Residue replacements in a minibinder against a PD-(D/E)XK nuclease family protein

An isoleucine on a helix near the N-terminus of the target, a PD-(D/E)XK nuclease family protein from Burkholderiales, presented its branched hydrocarbon side chain to the strands of a 67-residue minibinder. All structures and outcomes described here were computational predictions, and none was measured in the laboratory.

Target sequence: MHAVDKTAVIAQLQAFFEWLQQRWPGSTIRVEVPVEANRPDGARLRGRIDMLLDTPDGWVLLDYKSHPGGSRHDDALAREHGPQLSAYARAIEQCTGRAVKERWLYLPVSGRALQLQSAA

Starting binder sequence: MNKPFITKSLLKKQFPDSKVEEKEIPKSKLVKVKEDGDSIDINVNKKTGKITIYVLEDGKLKKYIIN

Structure prediction before any mutation:
């Protein structure tokens, strides 16, 4: 693995924050949000949401992944991580009574964000 | 302007091969990324939201401030 350019972290943190404010202006940022819910099989879902945005129109859920690849991997990433994000979204909706309107993967190694498509 | 988004979970995903530590003290949240003599030390002031970042790379220390 190549050495990571540590000075790039400054630009990436600034760009991430600016993107959040531009995409969801006026939102309140919550981080490392614990979630718990009962599963249909009787087991307890316990997890932690990396970032949850409180917006006027509902929640936005973001999960961080280390994947370094570009857009050619988007379908595979969505298939791999979509079920977990859907489970977290359902738990948040159950606990709060508010909809999760958007689900995102944030890829900090490349500075990209991928919106997961809604499924009926 | 609260900037709570800087966490161990974010930095660990950005630097997956590095050790990442987080410490919370009364005035600040501290996040440190360590890699073989280099480091990134991030201090988030809880009252003001000011972010101070110290980058130690190749024996040179640089300071950055994000408001």
């Amino acid at each position: 693995m190549h050495a990571v350019d540590k000075t790039a972290v400054i630009a990436q943190l600034q760009a991430f924050f600016e993107w959040l404010q531009q995409r969801w202006p006026g939102s309140t940022i919550r981080v490392e949000v614990p979630v718990e819910a009962n599963r249909p099989d009787g087991a307890r879902l316990r997890g932690r949401i990396d970032m949850l945005l409180d917006t006027p129109d509902g929640w936005v859920l973001l999960d961080y992944k280390s994947h370094p690849g570009g857009s050619r991997h988007d379908d595979a990433l969505a298939r791999e991580h979509g079920p977990q994000l859907s489970a977290y979204a359902r738990a948040i909706e159950q606990c709060t009574g508010r909809a999760v309107k958007e689900r995102w993967l944030y890829l900090p190694v490349s500075g990209r964000a991928l919106q997961l498509q809604s499924a009926a | 302007m609260n900037k709570p988004f800087i966490t161990k979970s974010l930095l660990k995903k950005q630097f997956p091969d590095s050790k990442v530590e987080e410490k919370e003290i009364p005035k600040s949240k501290l996040v440190k990324v360590k890699e073989d003599g280099d480091s990134i030390d991030i201090n988030v002031n809880k009252k003001t939201g000011k972010i101070t970042i110290y980058v130690l790379e190749d024996g040179k220390l640089k300071k950055y401030i994000i408001n």

That isoleucine, target I10, lay against binder I53, Y64 and I66 in the starting model. Nearby, target K6 formed salt bridges with binder E35 and D38. Binder F5 rested on target L13, F16 and F17, while the binder's helix reached target Y64 and P108. Each design carried one replacement and was compared with the parent sequence, meaning the best sequence found up to that point.

Y64F, in the binder's fifth strand, was predicted to be unfavorable for binding the target. The phenylalanine lacked the tyrosine hydroxyl but still met target I10, while binder I40 lost its contact with target V9. These small differences did not clearly explain the result, and the starting sequence remained the parent.

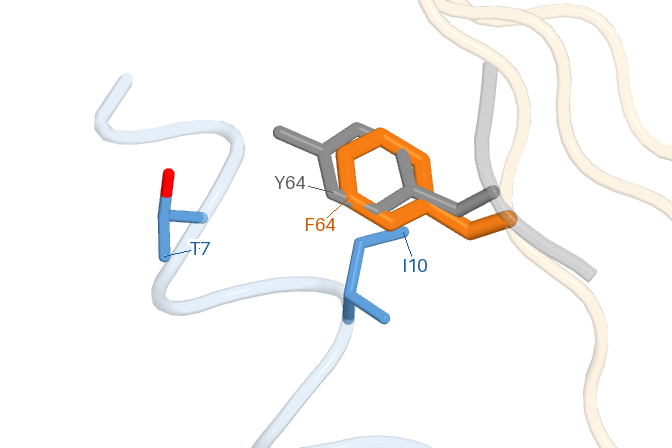
Binder Y64F beside target T7 and I10, with the old side chain in gray, the new one in orange and target residues in blue. Throughout, dashed lines are the polar contacts of just the one model drawn; the description keeps to bonds found in a majority of the models.

Predicted binding after F15N was much weaker. In the parent, this loop phenylalanine lay against target V4 and V9, whereas the asparagine design could not be placed reliably on the target. A small polar amide was probably a poor substitute for an aromatic ring against two valines.

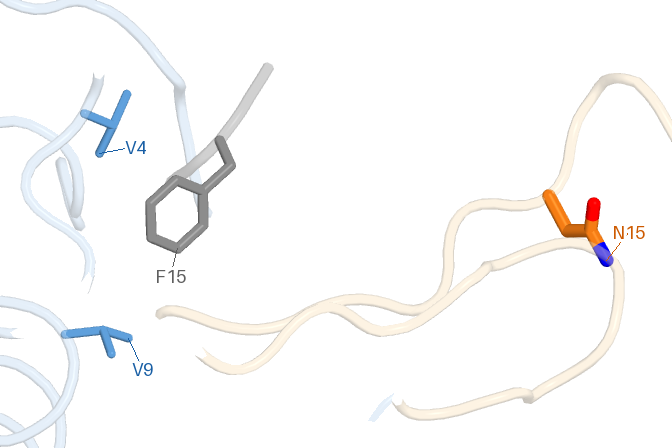
Binder F15N, overlaid on the parent's pose, with target V4 and V9.

F5K was predicted to make binding much weaker. The phenylalanine, in the binder's N-terminal loop, had covered target L13, F16 and F17, and without it the binding arrangement became uncertain. The likely cause was the exchange of a hydrophobic ring for a charged side chain on a patch with no compensating charge.

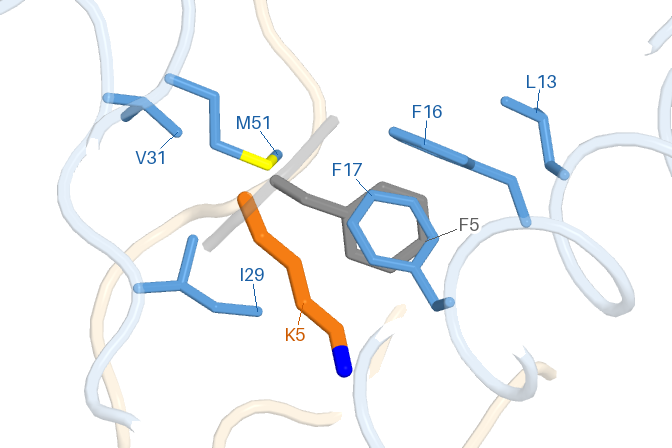
Binder F5K with target L13, F16, F17, I29, V31 and M51.

Q14I, in the binder's helix, was predicted to be favorable. The glutamine had hydrogen-bonded to target Q12 and touched target P108; the isoleucine gave up that bond, kept the proline contact and reached target V9. Elsewhere, binder F5 gained target M51, binder F15 gained target K6, and binder K13 formed a salt bridge with target D50, although binder K3 and L10 lost some aromatic contacts. A nonpolar side chain appeared to suit the space between valine and proline better than an amide. The Q14I design became the parent sequence.

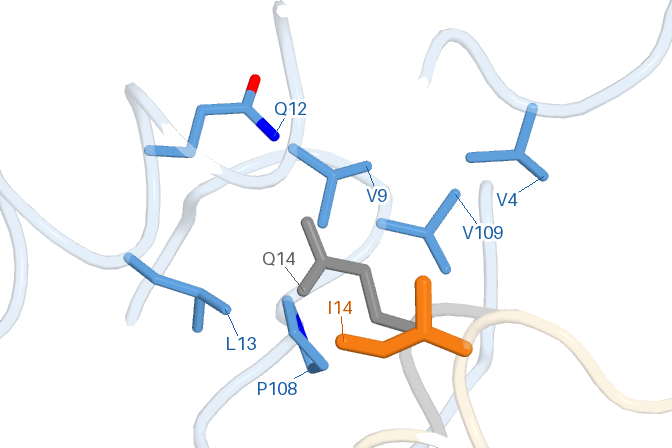
Binder Q14I with target V4, V9, Q12, L13, P108 and V109.

Modelled binding after I6V was much weaker. The isoleucine, in the binder's N-terminal loop, had only grazed target L13, and the shorter valine made no lasting contact. Binder M1 gained target F17 and I29, but binder I40 lost target I10, and binder E57 lost hydrogen bonds to the backbone of target K6 and T7. The penalty was large for one methylene group and may have reflected a wider shift in the interface.

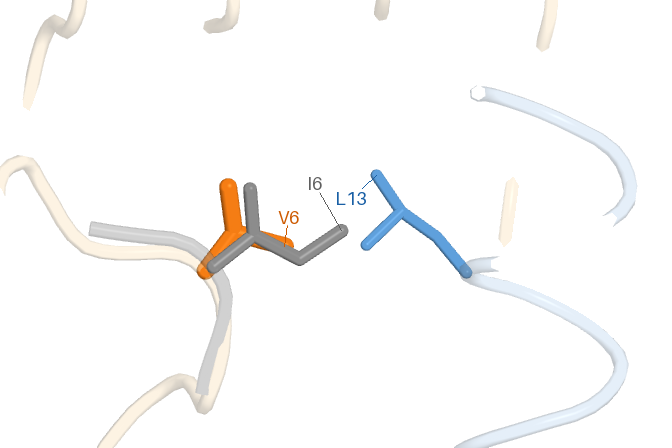
Binder I6V with target L13.

S18Y was expected to make binding much weaker. The loop serine had no consistent partner, whereas the tyrosine lay against target K6 and hydrogen-bonded to it. However, binder I40 and V55 both lost target I10, and binder E57 lost its bond to the backbone of target K6. The bulky ring may have gained its contact at the expense of the fit between the strands and the target helix.

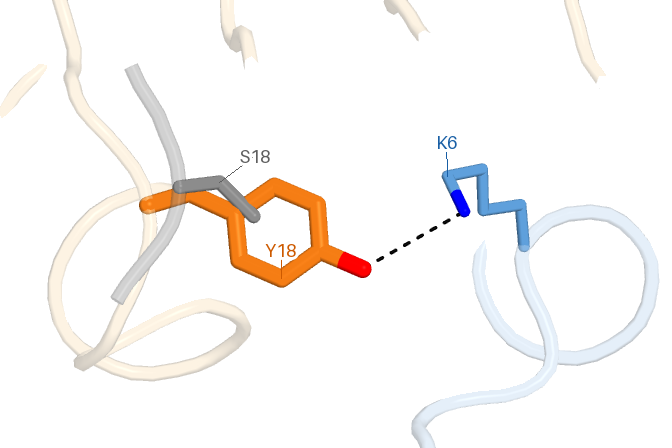
Binder S18Y with target K6.

I14F had essentially no predicted effect on binding. The phenylalanine kept the isoleucine's contacts with target V9 and P108 and extended to target Q12, L13 and V109. Binder S9 and L10 also gained contacts, but the salt bridge from binder K13 to target D50 disappeared, as did the contacts of binder F5 with target M51 and binder I40 with target I10. Gains and losses apparently balanced, and the parent kept I14.

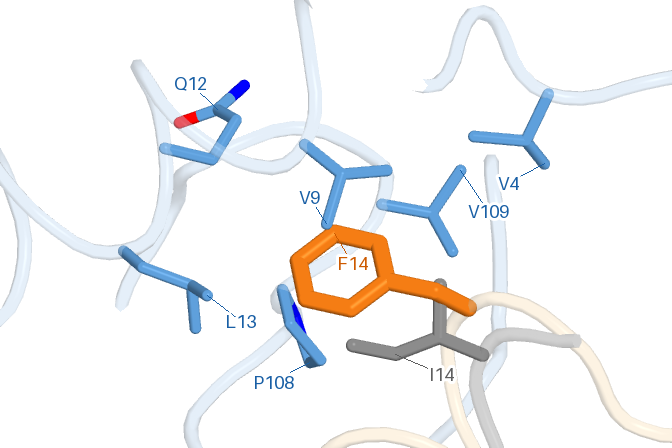
Binder I14F with target V4, V9, Q12, L13, P108 and V109.

Computed binding after N2Y was about the same. The asparagine, near the binder's N-terminus, had only brushed target F17, and the tyrosine found no stable partner. This position seemed too peripheral for an aromatic ring to help, and the replacement was not kept.

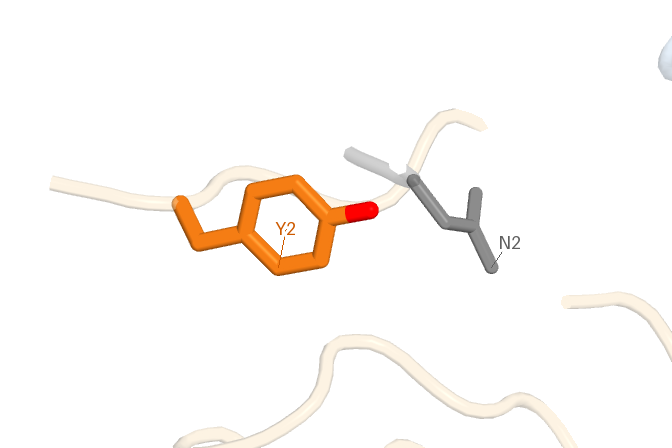
Binder N2Y, with the parent overlaid on the new pose and no target residue close enough to be drawn.

I6K was predicted to make binding much weaker. In place of the isoleucine's marginal contact with target L13, the lysine gave a model with no dependable placement of the binder. A charge beside that leucine may have been costly. Taken with I6V, the result suggested that isoleucine mattered here more than its light contact implied, perhaps by shaping the loop next to binder F5.

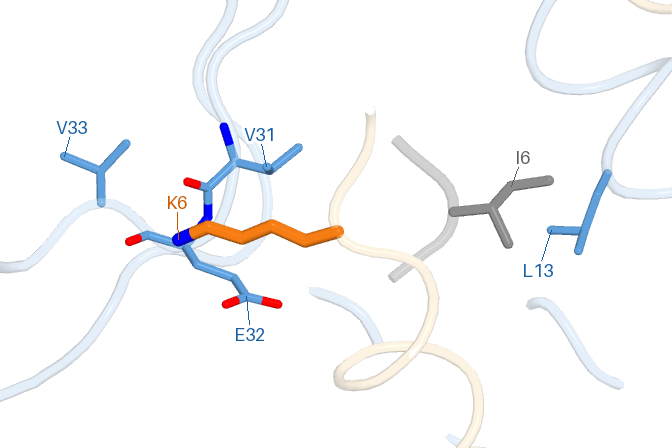
Binder I6K, overlaid on the parent's pose, with target L13, V31, E32 and V33.

K3G was computed to be unfavorable. Both lysine and glycine made only glancing contact with target I29, so the direct contacts offered little explanation. Binder F5, S9 and L10 gained partners, but the bridge from binder K13 to target D50 was lost, along with contacts from binder I40 and E57 to the target helix. Glycine may have made the N-terminal loop too flexible.

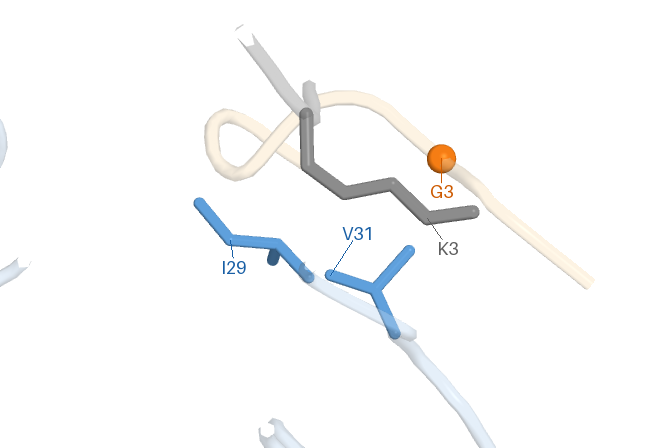
Binder K3G, with the parent overlaid on the new pose, beside target I29 and V31.

Predicted binding after Y64R was much weaker. In the current parent, the tyrosine lay over target I10 and A11, whereas the arginine design had no trustworthy bound arrangement. A flexible, positively charged side chain was presumably ill suited to this nonpolar stretch of helix.

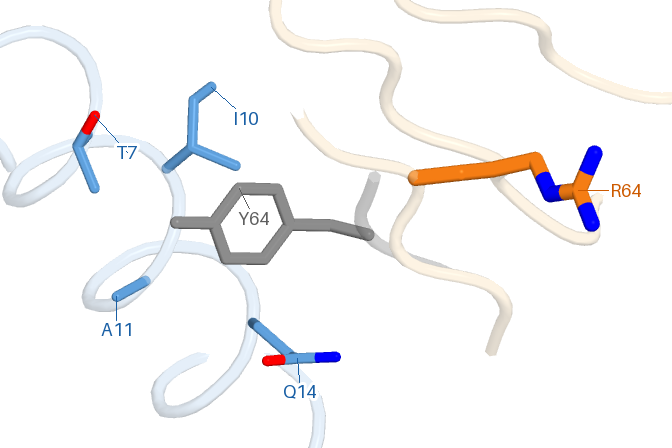
Binder Y64R, overlaid on the parent's pose, with target T7, I10, A11 and Q14.

F15Y was expected to make binding much weaker. The phenylalanine had contacted target V4, K6 and V9; the tyrosine hydrogen-bonded to the backbone of target V4 and stayed against that residue, but lost the other two. Binder K13 also lost its bridge to target D50 and lay near the like charge of target K65. Together with F15N, this suggested that the site preferred a wholly nonpolar ring, with even an added hydroxyl disturbing the fit.

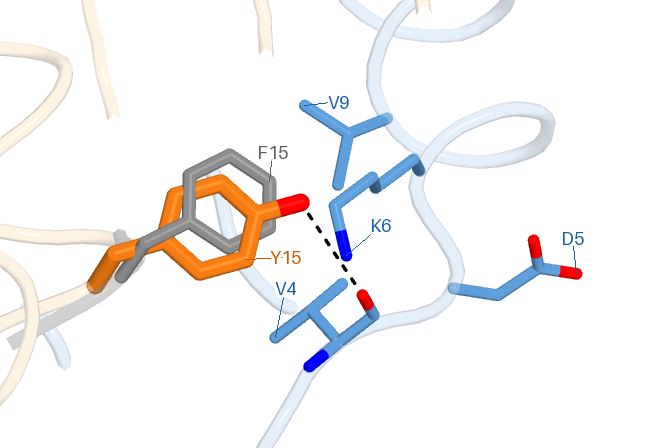
Binder F15Y with target V4, D5, K6 and V9.

Y64F, now made in the Q14I parent, was predicted to be strongly favorable. The phenylalanine retained target I10 and A11 and added target T7, which binder V55 also reached. In this background, removing the hydroxyl may have let the strands settle closer to the target helix. Because the same replacement had been unfavorable in the starting sequence, its benefit appeared to depend on Q14I, although the contacts did not establish how. The Q14I/Y64F design became the parent sequence.

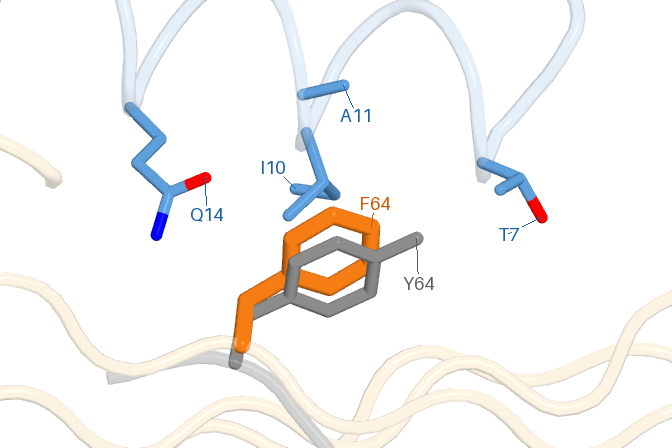
Binder Y64F in the Q14I background, with target T7, I10, A11 and Q14.

Modelled binding after S18Y in this new parent was weaker. As before, the tyrosine touched and hydrogen-bonded to target K6, where the serine had made no lasting contact. Binder K3 and T7 gained target V31, but binder I6 lost target L13. In both backgrounds, the added bond to the lysine came with losses elsewhere that apparently outweighed it.

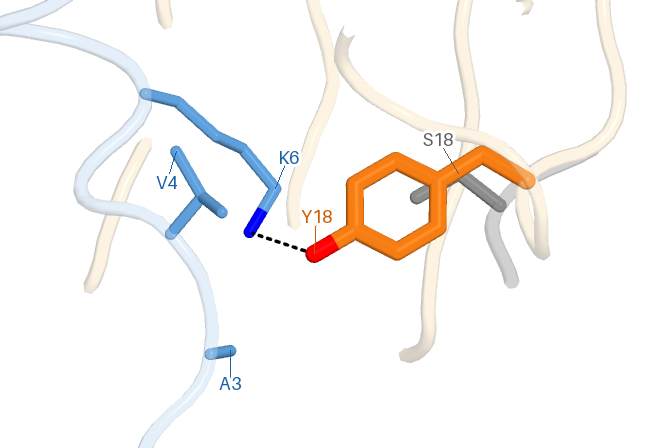
Binder S18Y in the Q14I/Y64F background, with target A3, V4 and K6.

I6V, repeated in the Q14I/Y64F parent, was predicted to make binding weaker. Here the isoleucine was properly seated against target L13, and the valine again failed to hold any contact. The simplest reading was that valine was too short to reach the leucine.

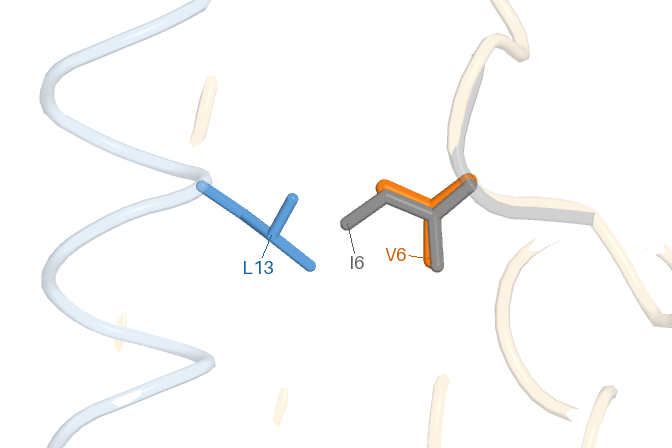
Binder I6V in the Q14I/Y64F background, with target L13.

D38E, in the binder's third strand, had no appreciable predicted effect. The aspartate had touched target K6, and the longer glutamate added a salt bridge to it. That lysine was already paired with binder E35, so a second acidic partner may have offered little. The parent kept D38.

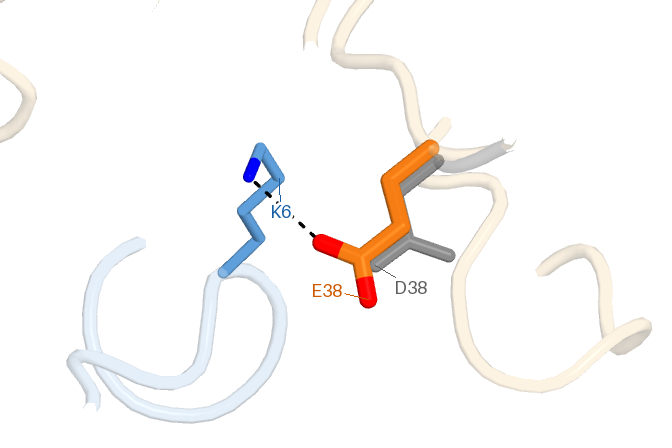
Binder D38E with target K6.

Computed binding after F64L was much weaker. The phenylalanine had spanned target T7, I10 and A11, whereas the leucine reached only target I10, and binder I6 also lost target L13. Hydrophobicity alone thus seemed insufficient, and the breadth of a flat ring was probably needed to cover this turn of the helix.

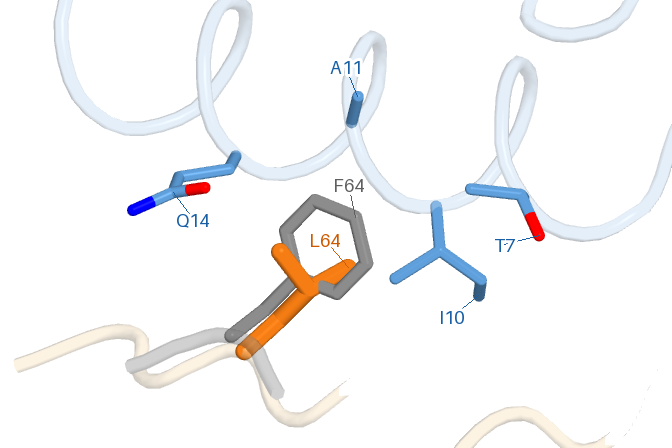
Binder F64L with target T7, I10, A11 and Q14.

I66W, in the binder's fifth strand, was predicted to make binding weaker. The tryptophan kept the isoleucine's contacts with target Q14 and F17 and added target I10 and L13. Binder T7 gained target V31, but binder I6 lost target L13. The large indole may have crowded the N-terminal loop away from that leucine, and the replacement was not kept.

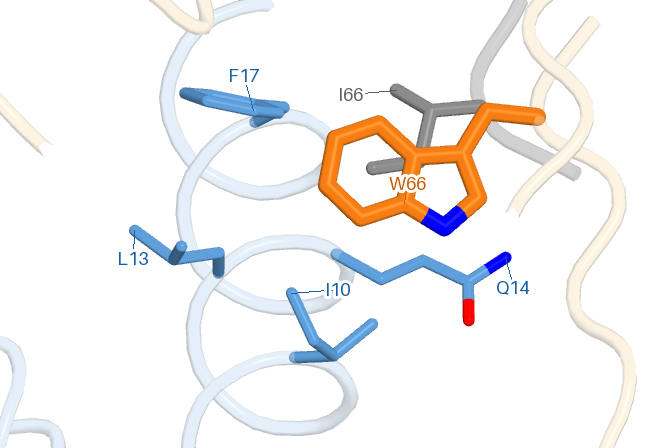
Binder I66W with target I10, L13, Q14 and F17.

The best design overall was Q14I/Y64F, which was predicted to bind much more strongly than the starting sequence and had a confidently modelled interface.

Final binder sequence: MNKPFITKSLLKKIFPDSKVEEKEIPKSKLVKVKEDGDSIDINVNKKTGKITIYVLEDGKLKKFIIN

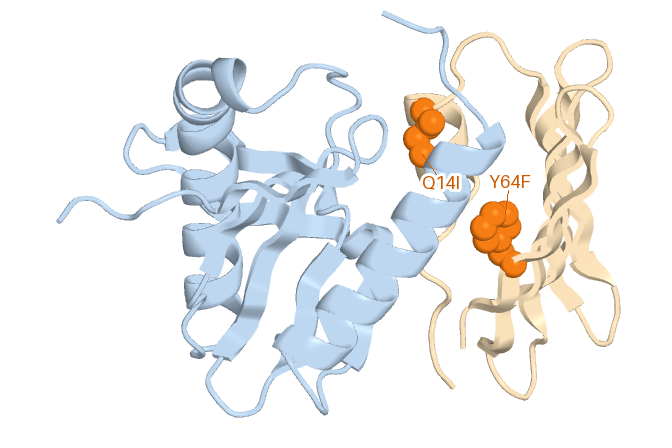
The final complex, with the target in pale blue, the binder in pale orange and the side chains that differ from the start as orange spheres.

Overall, the predictions favored close nonpolar coverage of the target's N-terminal helix. At binder position 14, isoleucine suited target V9 and P108, and phenylalanine did about as well. With I14 present, phenylalanine was preferred at binder position 64, across target T7, I10 and A11. The models also favored keeping binder F5 against target L13, F16, F17 and M51, binder F15 against target V4, K6 and V9, and binder I6 and I66 against target L13 and F17, respectively. Binder I40, I53 and V55 surrounded target I10, and salt bridges joined binder E35 to target K6 and binder K13 to target D50, although these binder positions were never varied.

The predictions argued against positive charge at binder positions 5, 6 and 64, polar groups at 15, smaller aliphatic side chains at 6 and 64, glycine at 3, tyrosine at 18 and tryptophan at 66. Tyrosine at binder position 2 and glutamate at 38 were tolerated without benefit. New hydrogen bonds or salt bridges did not by themselves improve predicted binding, which appeared to depend more on side chains that fitted the hydrophobic surface without dislodging their neighbors.